The target is a hydrogenase maturation protease from a Magnetococcales bacterium.

Target sequence: MRRCLVVGLGNPILSDDGVGVAVIHALQQQKWTGTSIDFIEGNVGGLHLMERLVGYDDALIIDAMITRTHPPGWIIRGDFGDWPGARHTWSSHDTRLSVALELGLSIGMKLPARIRVWGIEVRDVDTFGLTMTPEVAAAIPQVVREVREYLILLCHIH

Starting binder sequence: EEEVISPEVVEKIRNQFKDSRFFQNFLKRAKEAANNGNGDSDPIFPPVNDDDDEAELIIAFFKYLLRRIAGDDVDEITDSDYRFLKRRFL

Structure prediction before any mutation:
Amino acid sequence: MRRCLVVGLGNPILSDDGVGVAVIHALQQQKWTGTSIDFIEGNVGGLHLMERLVGYDDALIIDAMITRTHPPGWIIRGDFGDWPGARHTWSSHDTRLSVALELGLSIGMKLPARIRVWGIEVRDVDTFGLTMTPEVAAAIPQVVREVREYLILLCHIH
Amino acid sequence: EEEVISPEVVEKIRNQFKDSRFFQNFLKRAKEAANNGNGDSDPIFPPVNDDDDEAELIIAFFKYLLRRIAGDDVDEITDSDYRFLKRRFL
């Protein structure tokens, strides 16, 4: 049985930085049968995030991103770590995870073969509050739908 | 910063690694390399001994990380080295 981990990164009390957590909460409202899917949320990175991935066959990461290349609410999608030793050019805060995955593999840890990423371009991560920028909040249903469809395809569930 | 990281600082952060599976795998591999290789070459793993205390094991771990991440072989870990490791991995 494939084990899949879905990670929502961020701090839910810092406005748009809660978008990954909001996606996780929405996915947890859905019924998931016939596969092992775990959901976690938190403000972790680097070594600690890599260690949460140990023992999973697949991982999905949902995170707020400030790339300044797209308007708020824009969804950026990709596979993480598909070029050995290279840094992500679309997101600079992924550098710690990339190093951690490389080192974890080199020391014999069992890590997912594929890590899929959904990044949501955000505007405000500094204001205390549970309310997100309207454009960022509007992206949540689409991300939830895409993640659900990916998990169904990955795990052959309905 | 060229100051060697103080034993008190290392003591404060050791709890961050005692339950780390990565750190435990490092310790296992470093102890195996020390026993099998006699430590006379420049191995990937720095020398560790069975009687090293937790602070000494953390310093060995940081030396390993510097070698792997920056290609640096150092005799001591400085505050600057620790800040680099925090930024790049920890």

All structures and binding outcomes here are computed predictions, with no affinity measurements behind them.

## Positions 26 and 68

What happens when the starting binder, our first working design, takes Phe26 to Tyr and Arg68 to Gly? The mutant is predicted to destabilize the complex greatly, and no reliable pose emerges. Phe26 only grazed the target's Ile107, whereas Arg68 packed against its Leu103 and hydrogen-bonded to its Ser106. Glycine can do neither, which may explain the loss.

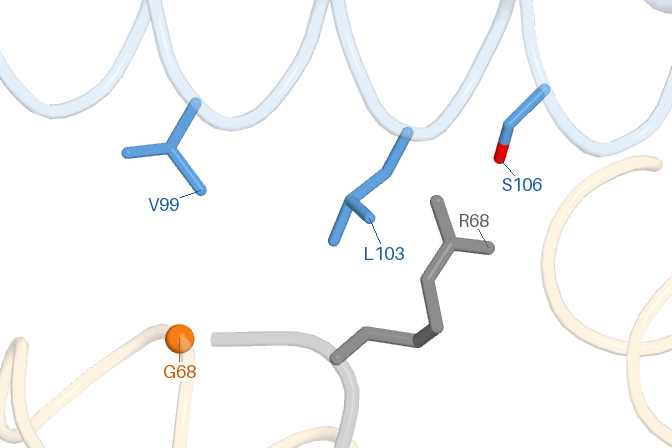
Arg68 to Gly, overlaid on the earlier pose near target Val99, Leu103 and Ser106, with old side chains gray, new ones orange and target residues blue. Here and below, any dashes link polar atoms that lie close in one sampled model; a bond that most other predictions lack is treated as absent in the text.

## Positions 21, 87 and 89

How do Arg21 to Lys, Arg87 to Lys and Phe89 to Tyr fare? Strong destabilization is predicted. Lys21 loses arginine's hydrogen bonds to the target's Glu51, and Lys87 loses a faint contact. Phe89, in the terminal loop, lay against target Leu47, Val99, Ala100 and Leu103, with a backbone hydrogen bond to Leu47. Tyrosine reaches only Arg96 and Val99, so its hydroxyl may suit this greasy patch poorly.

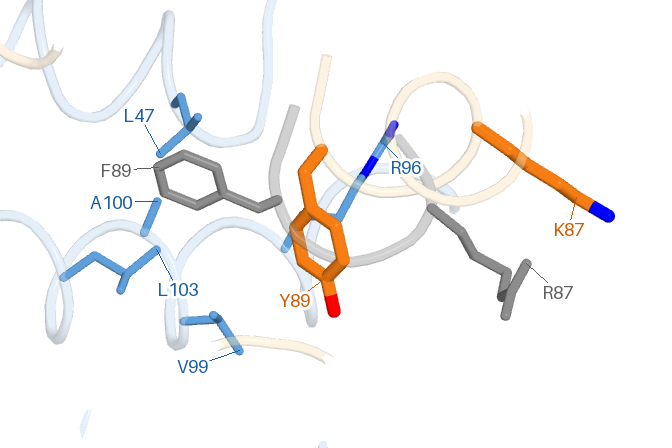
Phe89 to Tyr and Arg87 to Lys, with target Leu47, Arg96, Val99, Ala100 and Leu103.

## Positions 21 and 89

What about Arg21 to Leu with Phe89 to Leu? This pair is predicted to stabilize the complex and becomes the working design. Leu21, on helix 2, gives up one hydrogen bond to the target's Glu51 but keeps its own backbone bond, and packs against Met109 as well as Val54. Leu89 preserves phenylalanine's contacts. Both sites appear to suit aliphatic side chains, though the credit cannot be divided.

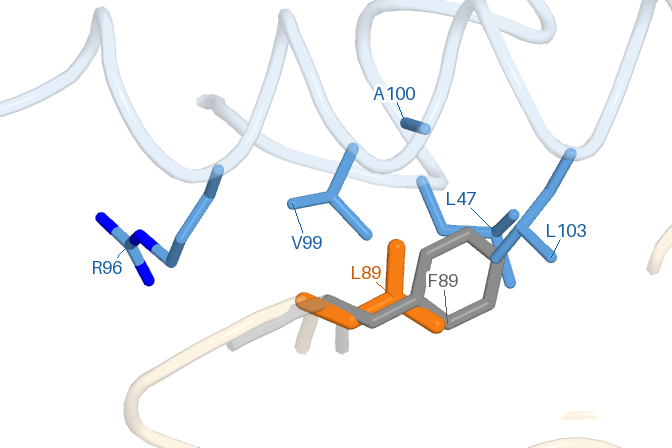
Phe89 to Leu among target Leu47, Arg96, Val99, Ala100 and Leu103.

## Positions 68 and 69

Can helix 3 take Arg68 to His and Ile69 to Tyr? The complex is predicted to be far less stable, with no dependable pose. Histidine may be too short to reach the target's Ser106, and tyrosine may crowd Val99 and Leu103, where isoleucine rested.

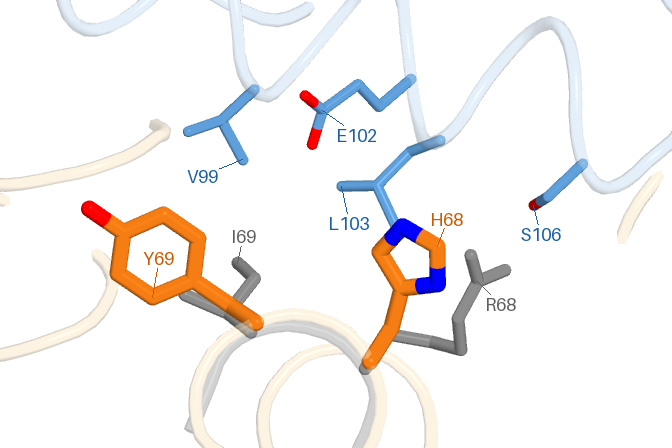
Arg68 to His and Ile69 to Tyr beside target Val99, Glu102, Leu103 and Ser106.

## Positions 20 and 89

What follows from Ser20 to Asn and Leu89 to Asp? They are predicted to destabilize the complex severely, leaving its geometry uncertain. Ser20 hydrogen-bonded to the target's Glu51, and aspartate would bring a charge into the nonpolar patch leucine covered. Either could be costly.

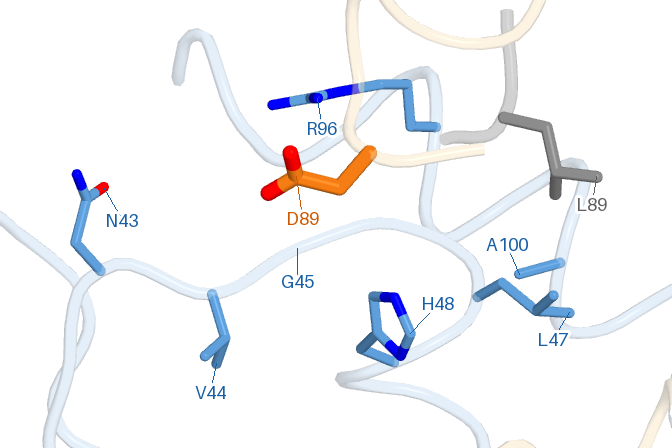
Leu89 to Asp, overlaid on the earlier pose near target Leu47, Arg96 and Ala100.

## Positions 88 and 89

How does the binder respond to Arg88 to Ile and Leu89 to His? Predicted stability falls sharply. Position 88 stays marginal, but His89 packs only against the target's Arg96, abandoning the hydrophobic patch and the bond to Leu47. New contacts from binder Tyr64 to target Ser106 and Ile107 apparently cannot compensate.

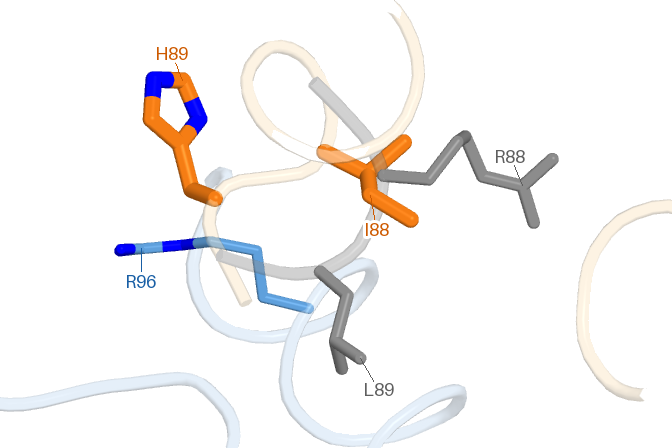
Leu89 to His and Arg88 to Ile near target Arg96, with the old binder overlaid on the new pose.

## Positions 64 and 65

What do Tyr64 to Phe and Leu65 to Ala do? They are predicted to destabilize the complex substantially. Phe64 packs more closely against the target's Ile107, while binder Asn25 loses that contact. Position 65 just brushes target Leu103 either way. These shifts hardly explain the loss; perhaps leucine supports the binder's fold.

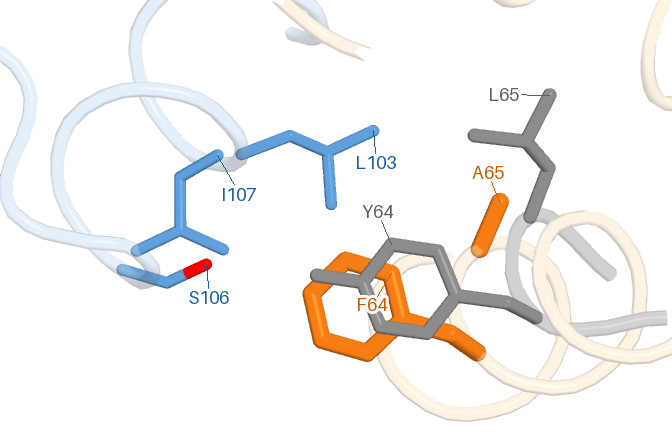
Tyr64 to Phe and Leu65 to Ala facing target Leu103, Ser106 and Ile107.

## Positions 22, 25 and 29

What if helix 2 takes Phe22 to Met, Asn25 to Ala and Arg29 to Lys? Stabilization is predicted, and all three edits join the working design. Met22 retains packing against the target's Leu47, Leu103, Ile107 and Met109 and the backbone bond to Glu51, but leaves Met50 and Gly104. Ala25 and Lys29 still touch Ile107, although arginine's hydrogen bond to its backbone disappears. Binder Leu21 gains packing against Glu51. Smaller side chains may let the helix settle better.

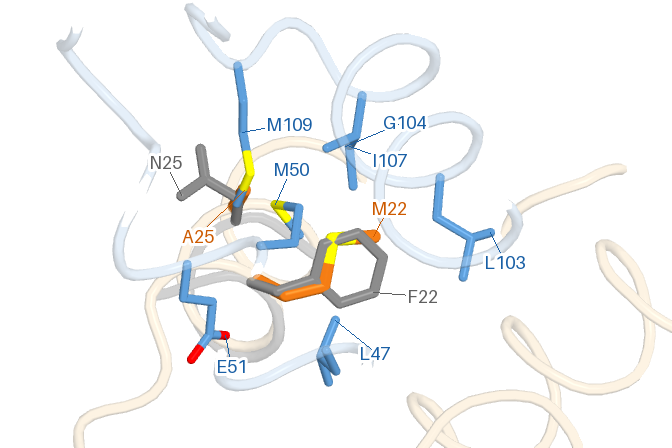
Phe22 to Met and Asn25 to Ala against target Leu47, Met50, Glu51, Leu103, Ile107 and Met109.

## Positions 39 and 65

Do Gly39 to Glu and Leu65 to Ile matter? They are predicted to destabilize the complex, and Leu65 and Gly39 stay. Loop position 39 makes no lasting target contact, and position 65 still only skims the target's Leu103, so the contacts offer no explanation.

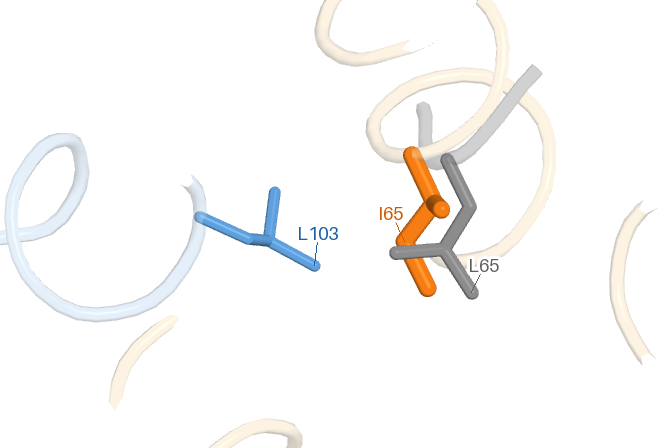
Leu65 to Ile near target Leu103.

## Positions 25, 64 and 69

What comes of Ala25 to Ile, Tyr64 to Leu and Ile69 to Arg? The prediction is heavy destabilization, without a trustworthy pose. Ala25 and Tyr64 both met the target's Ile107, and reshaping them may spoil that fit. Arginine would also put a charge against target Val99 and Leu103.

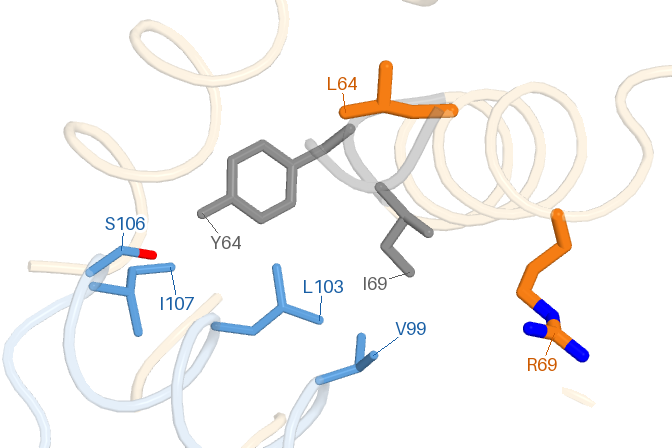
Ile69 to Arg and Tyr64 to Leu, overlaid on the earlier pose near target Val99, Leu103, Ser106 and Ile107.

## Positions 20 and 89 again

How do Ser20 to Tyr and Leu89 to Gln compare? They are predicted to destabilize the complex greatly, and its arrangement is unresolved. Tyrosine is unlikely to reproduce serine's short reach to the target's Glu51, while glutamine offers a polar amide to leucine's nonpolar partners.

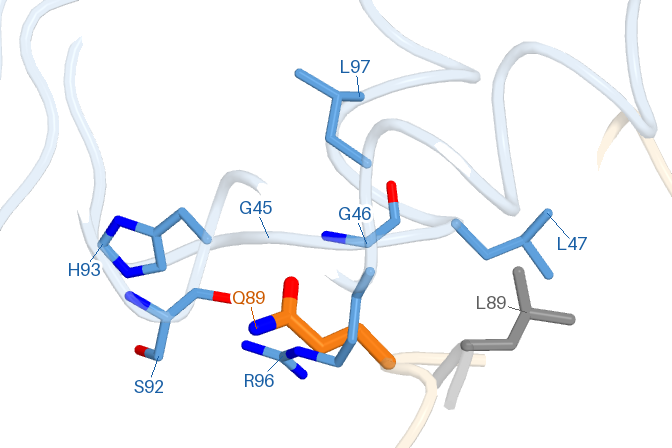
Leu89 to Gln, overlaid on the earlier pose near target Gly46, Leu47 and Arg96.

## Positions 16 and 53

What is the effect of Gln16 to Glu and Asp53 to Pro? Predicted stability is essentially unchanged, and neither edit is kept. Neither position, in helix 1 or the loop, steadily contacts the target before or after, which probably explains the tolerance.

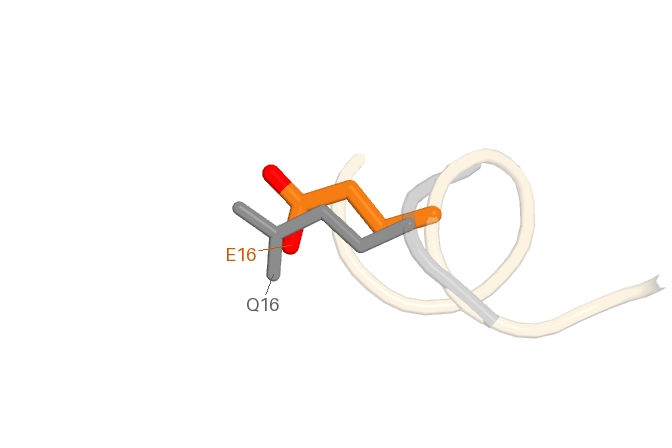
Gln16 to Glu, with no target residue close enough to draw.

## Positions 26, 30 and 58

What about Phe26 to Tyr, Ala30 to Arg and Ile58 to Val? The complex is predicted to be about as stable, so the working design stands. Tyr26 grazes the target's Ile107 as phenylalanine did, and the others stay clear. This points toward Gly68 as the first mutant's problem, although the background has changed.

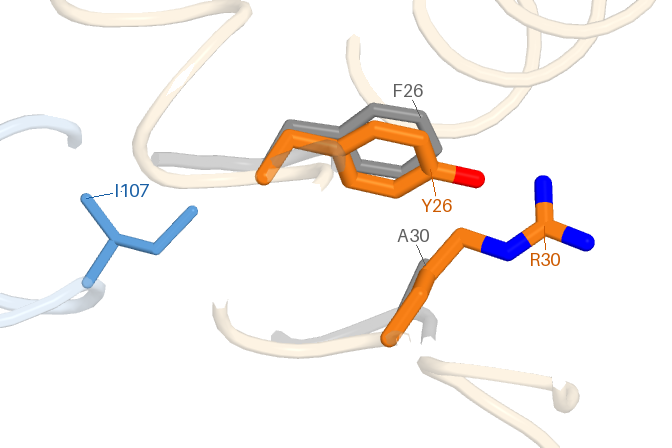
Phe26 to Tyr and Ala30 to Arg, with target Ile107.

## Positions 68, 87 and 88

How do Arg68 to Tyr, Arg87 to His and Arg88 to Gln turn out? A large destabilization is predicted. Tyr68 packs against the target's Leu103 and Ser106 without arginine's hydrogen bond, and binder Ile69 slips off Leu103. Positions 87 and 88 remain peripheral, making position 68 the likelier cause.

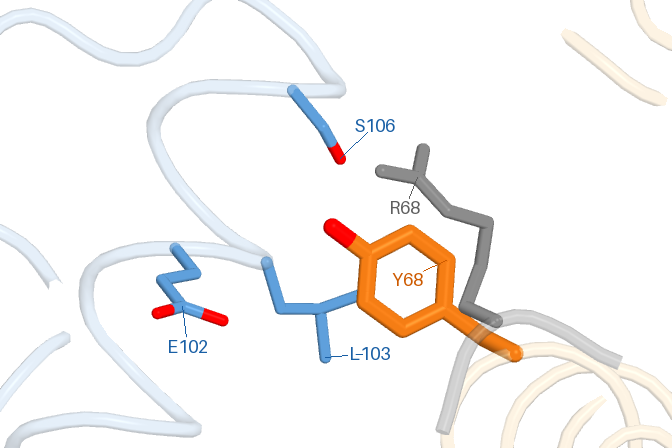
Arg68 to Tyr beside target Glu102, Leu103 and Ser106.

## Positions 68, 69 and 90

What if Arg68 to His and Ile69 to Tyr come with Leu90 to Asp? This mutant is predicted to destabilize the complex severely, with no credible pose. The first two edits already fared badly together, so the cost of replacing Leu90, which rested on the target's Leu47, cannot be isolated.

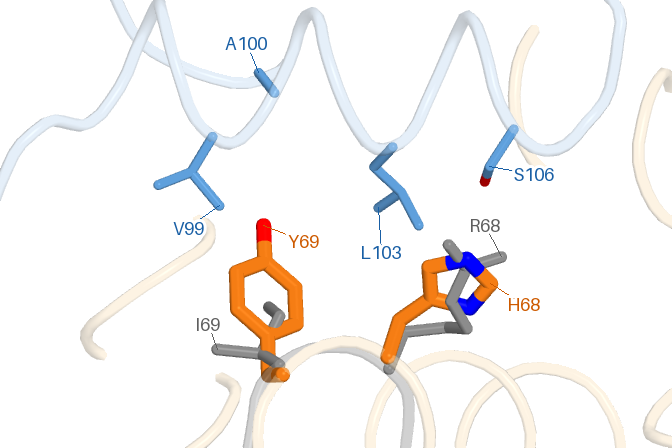
Arg68 to His and Ile69 to Tyr near target Val99, Ala100, Leu103 and Ser106.

## Positions 25 and 89

Is there room for Ala25 to Leu and Leu89 to Pro? Predicted stability drops steeply, and the binder cannot be placed reliably. Proline lacks a backbone NH, which could remove the bond to the target's Leu47, and it covers less surface. Leu25 may crowd target Ile107.

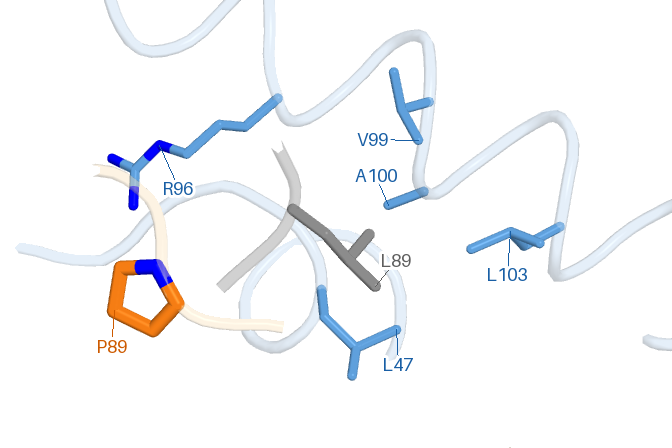
Leu89 to Pro, overlaid on the earlier pose near target Leu47, Val99, Ala100 and Leu103.

## Positions 29, 45 and 68

What results from Lys29 to Tyr, Phe45 to Met and Arg68 to Leu? They are predicted to destabilize the complex strongly. Leu68 keeps the target's Leu103 but cannot bond to Ser106. Binder positions 25 and 29 both leave Ile107, and Ile69 leaves Leu103, suggesting that both helices loosen. Position 45 stays away from the target.

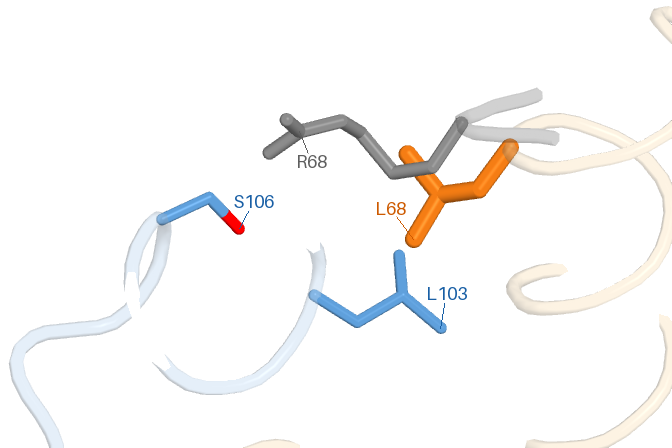
Arg68 to Leu facing target Leu103 and Ser106.

## Positions 29, 86 and 90

Where do Lys29 to Glu, Lys86 to Gln and Leu90 to Thr lead? Major destabilization is predicted. Glu29 still meets the target's Ile107, and Gln86 loses only a faint touch with Arg96. Thr90, however, leaves target Leu47, and binder Leu89 loses its packing against Leu47, Val99 and Ala100. Leu90 may help hold its neighbor in place.

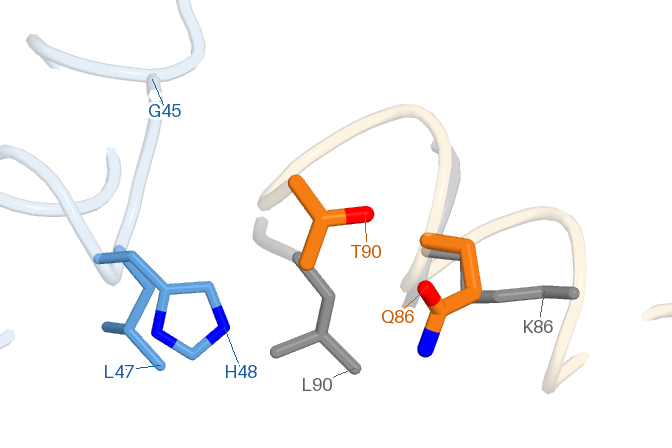
Leu90 to Thr and Lys86 to Gln, with target Gly45, Leu47 and His48.

## What the target wants

The best design overall carries Arg21 to Leu, Phe22 to Met, Asn25 to Ala, Arg29 to Lys and Phe89 to Leu. It is predicted to form a more stable complex than the starting binder, with a confidently modelled interface.

Final sequence: EEEVISPEVVEKIRNQFKDSLMFQAFLKKAKEAANNGNGDSDPIFPPVNDDDDEAELIIAFFKYLLRRIAGDDVDEITDSDYRFLKRRLL

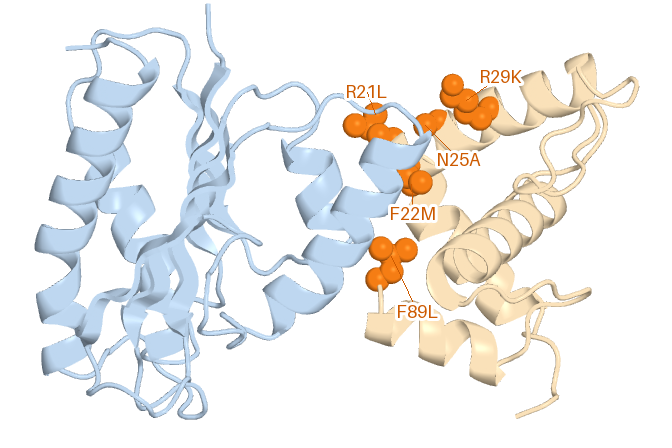
The final complex, with the target pale blue, the binder pale orange and side chains that differ from the start as orange spheres.

The predictions favor nonpolar coverage of the target's Leu47, Val99, Ala100, Leu103, Ile107 and Met109. Binder Phe17, Met22, Ile69, Leu89 and Leu90 supply much of it, while Leu21 covers target Val54 and binder Ala25, Lys29 and Tyr64 surround Ile107. They also favor keeping the polar anchors: binder Ser20 and the backbone at 21 and 22 to target Glu51, the backbone at 89 to Leu47, and Arg68, long enough both to pack on Leu103 and to bond to Ser106.

Because edits came in groups, individual preferences remain inferences. Still, the predictions argue against polar or charged residues at binder positions 69, 89 and 90, proline at 89, bulky hydrophobic groups at 25, and replacing Ser20, Leu65 or Arg68.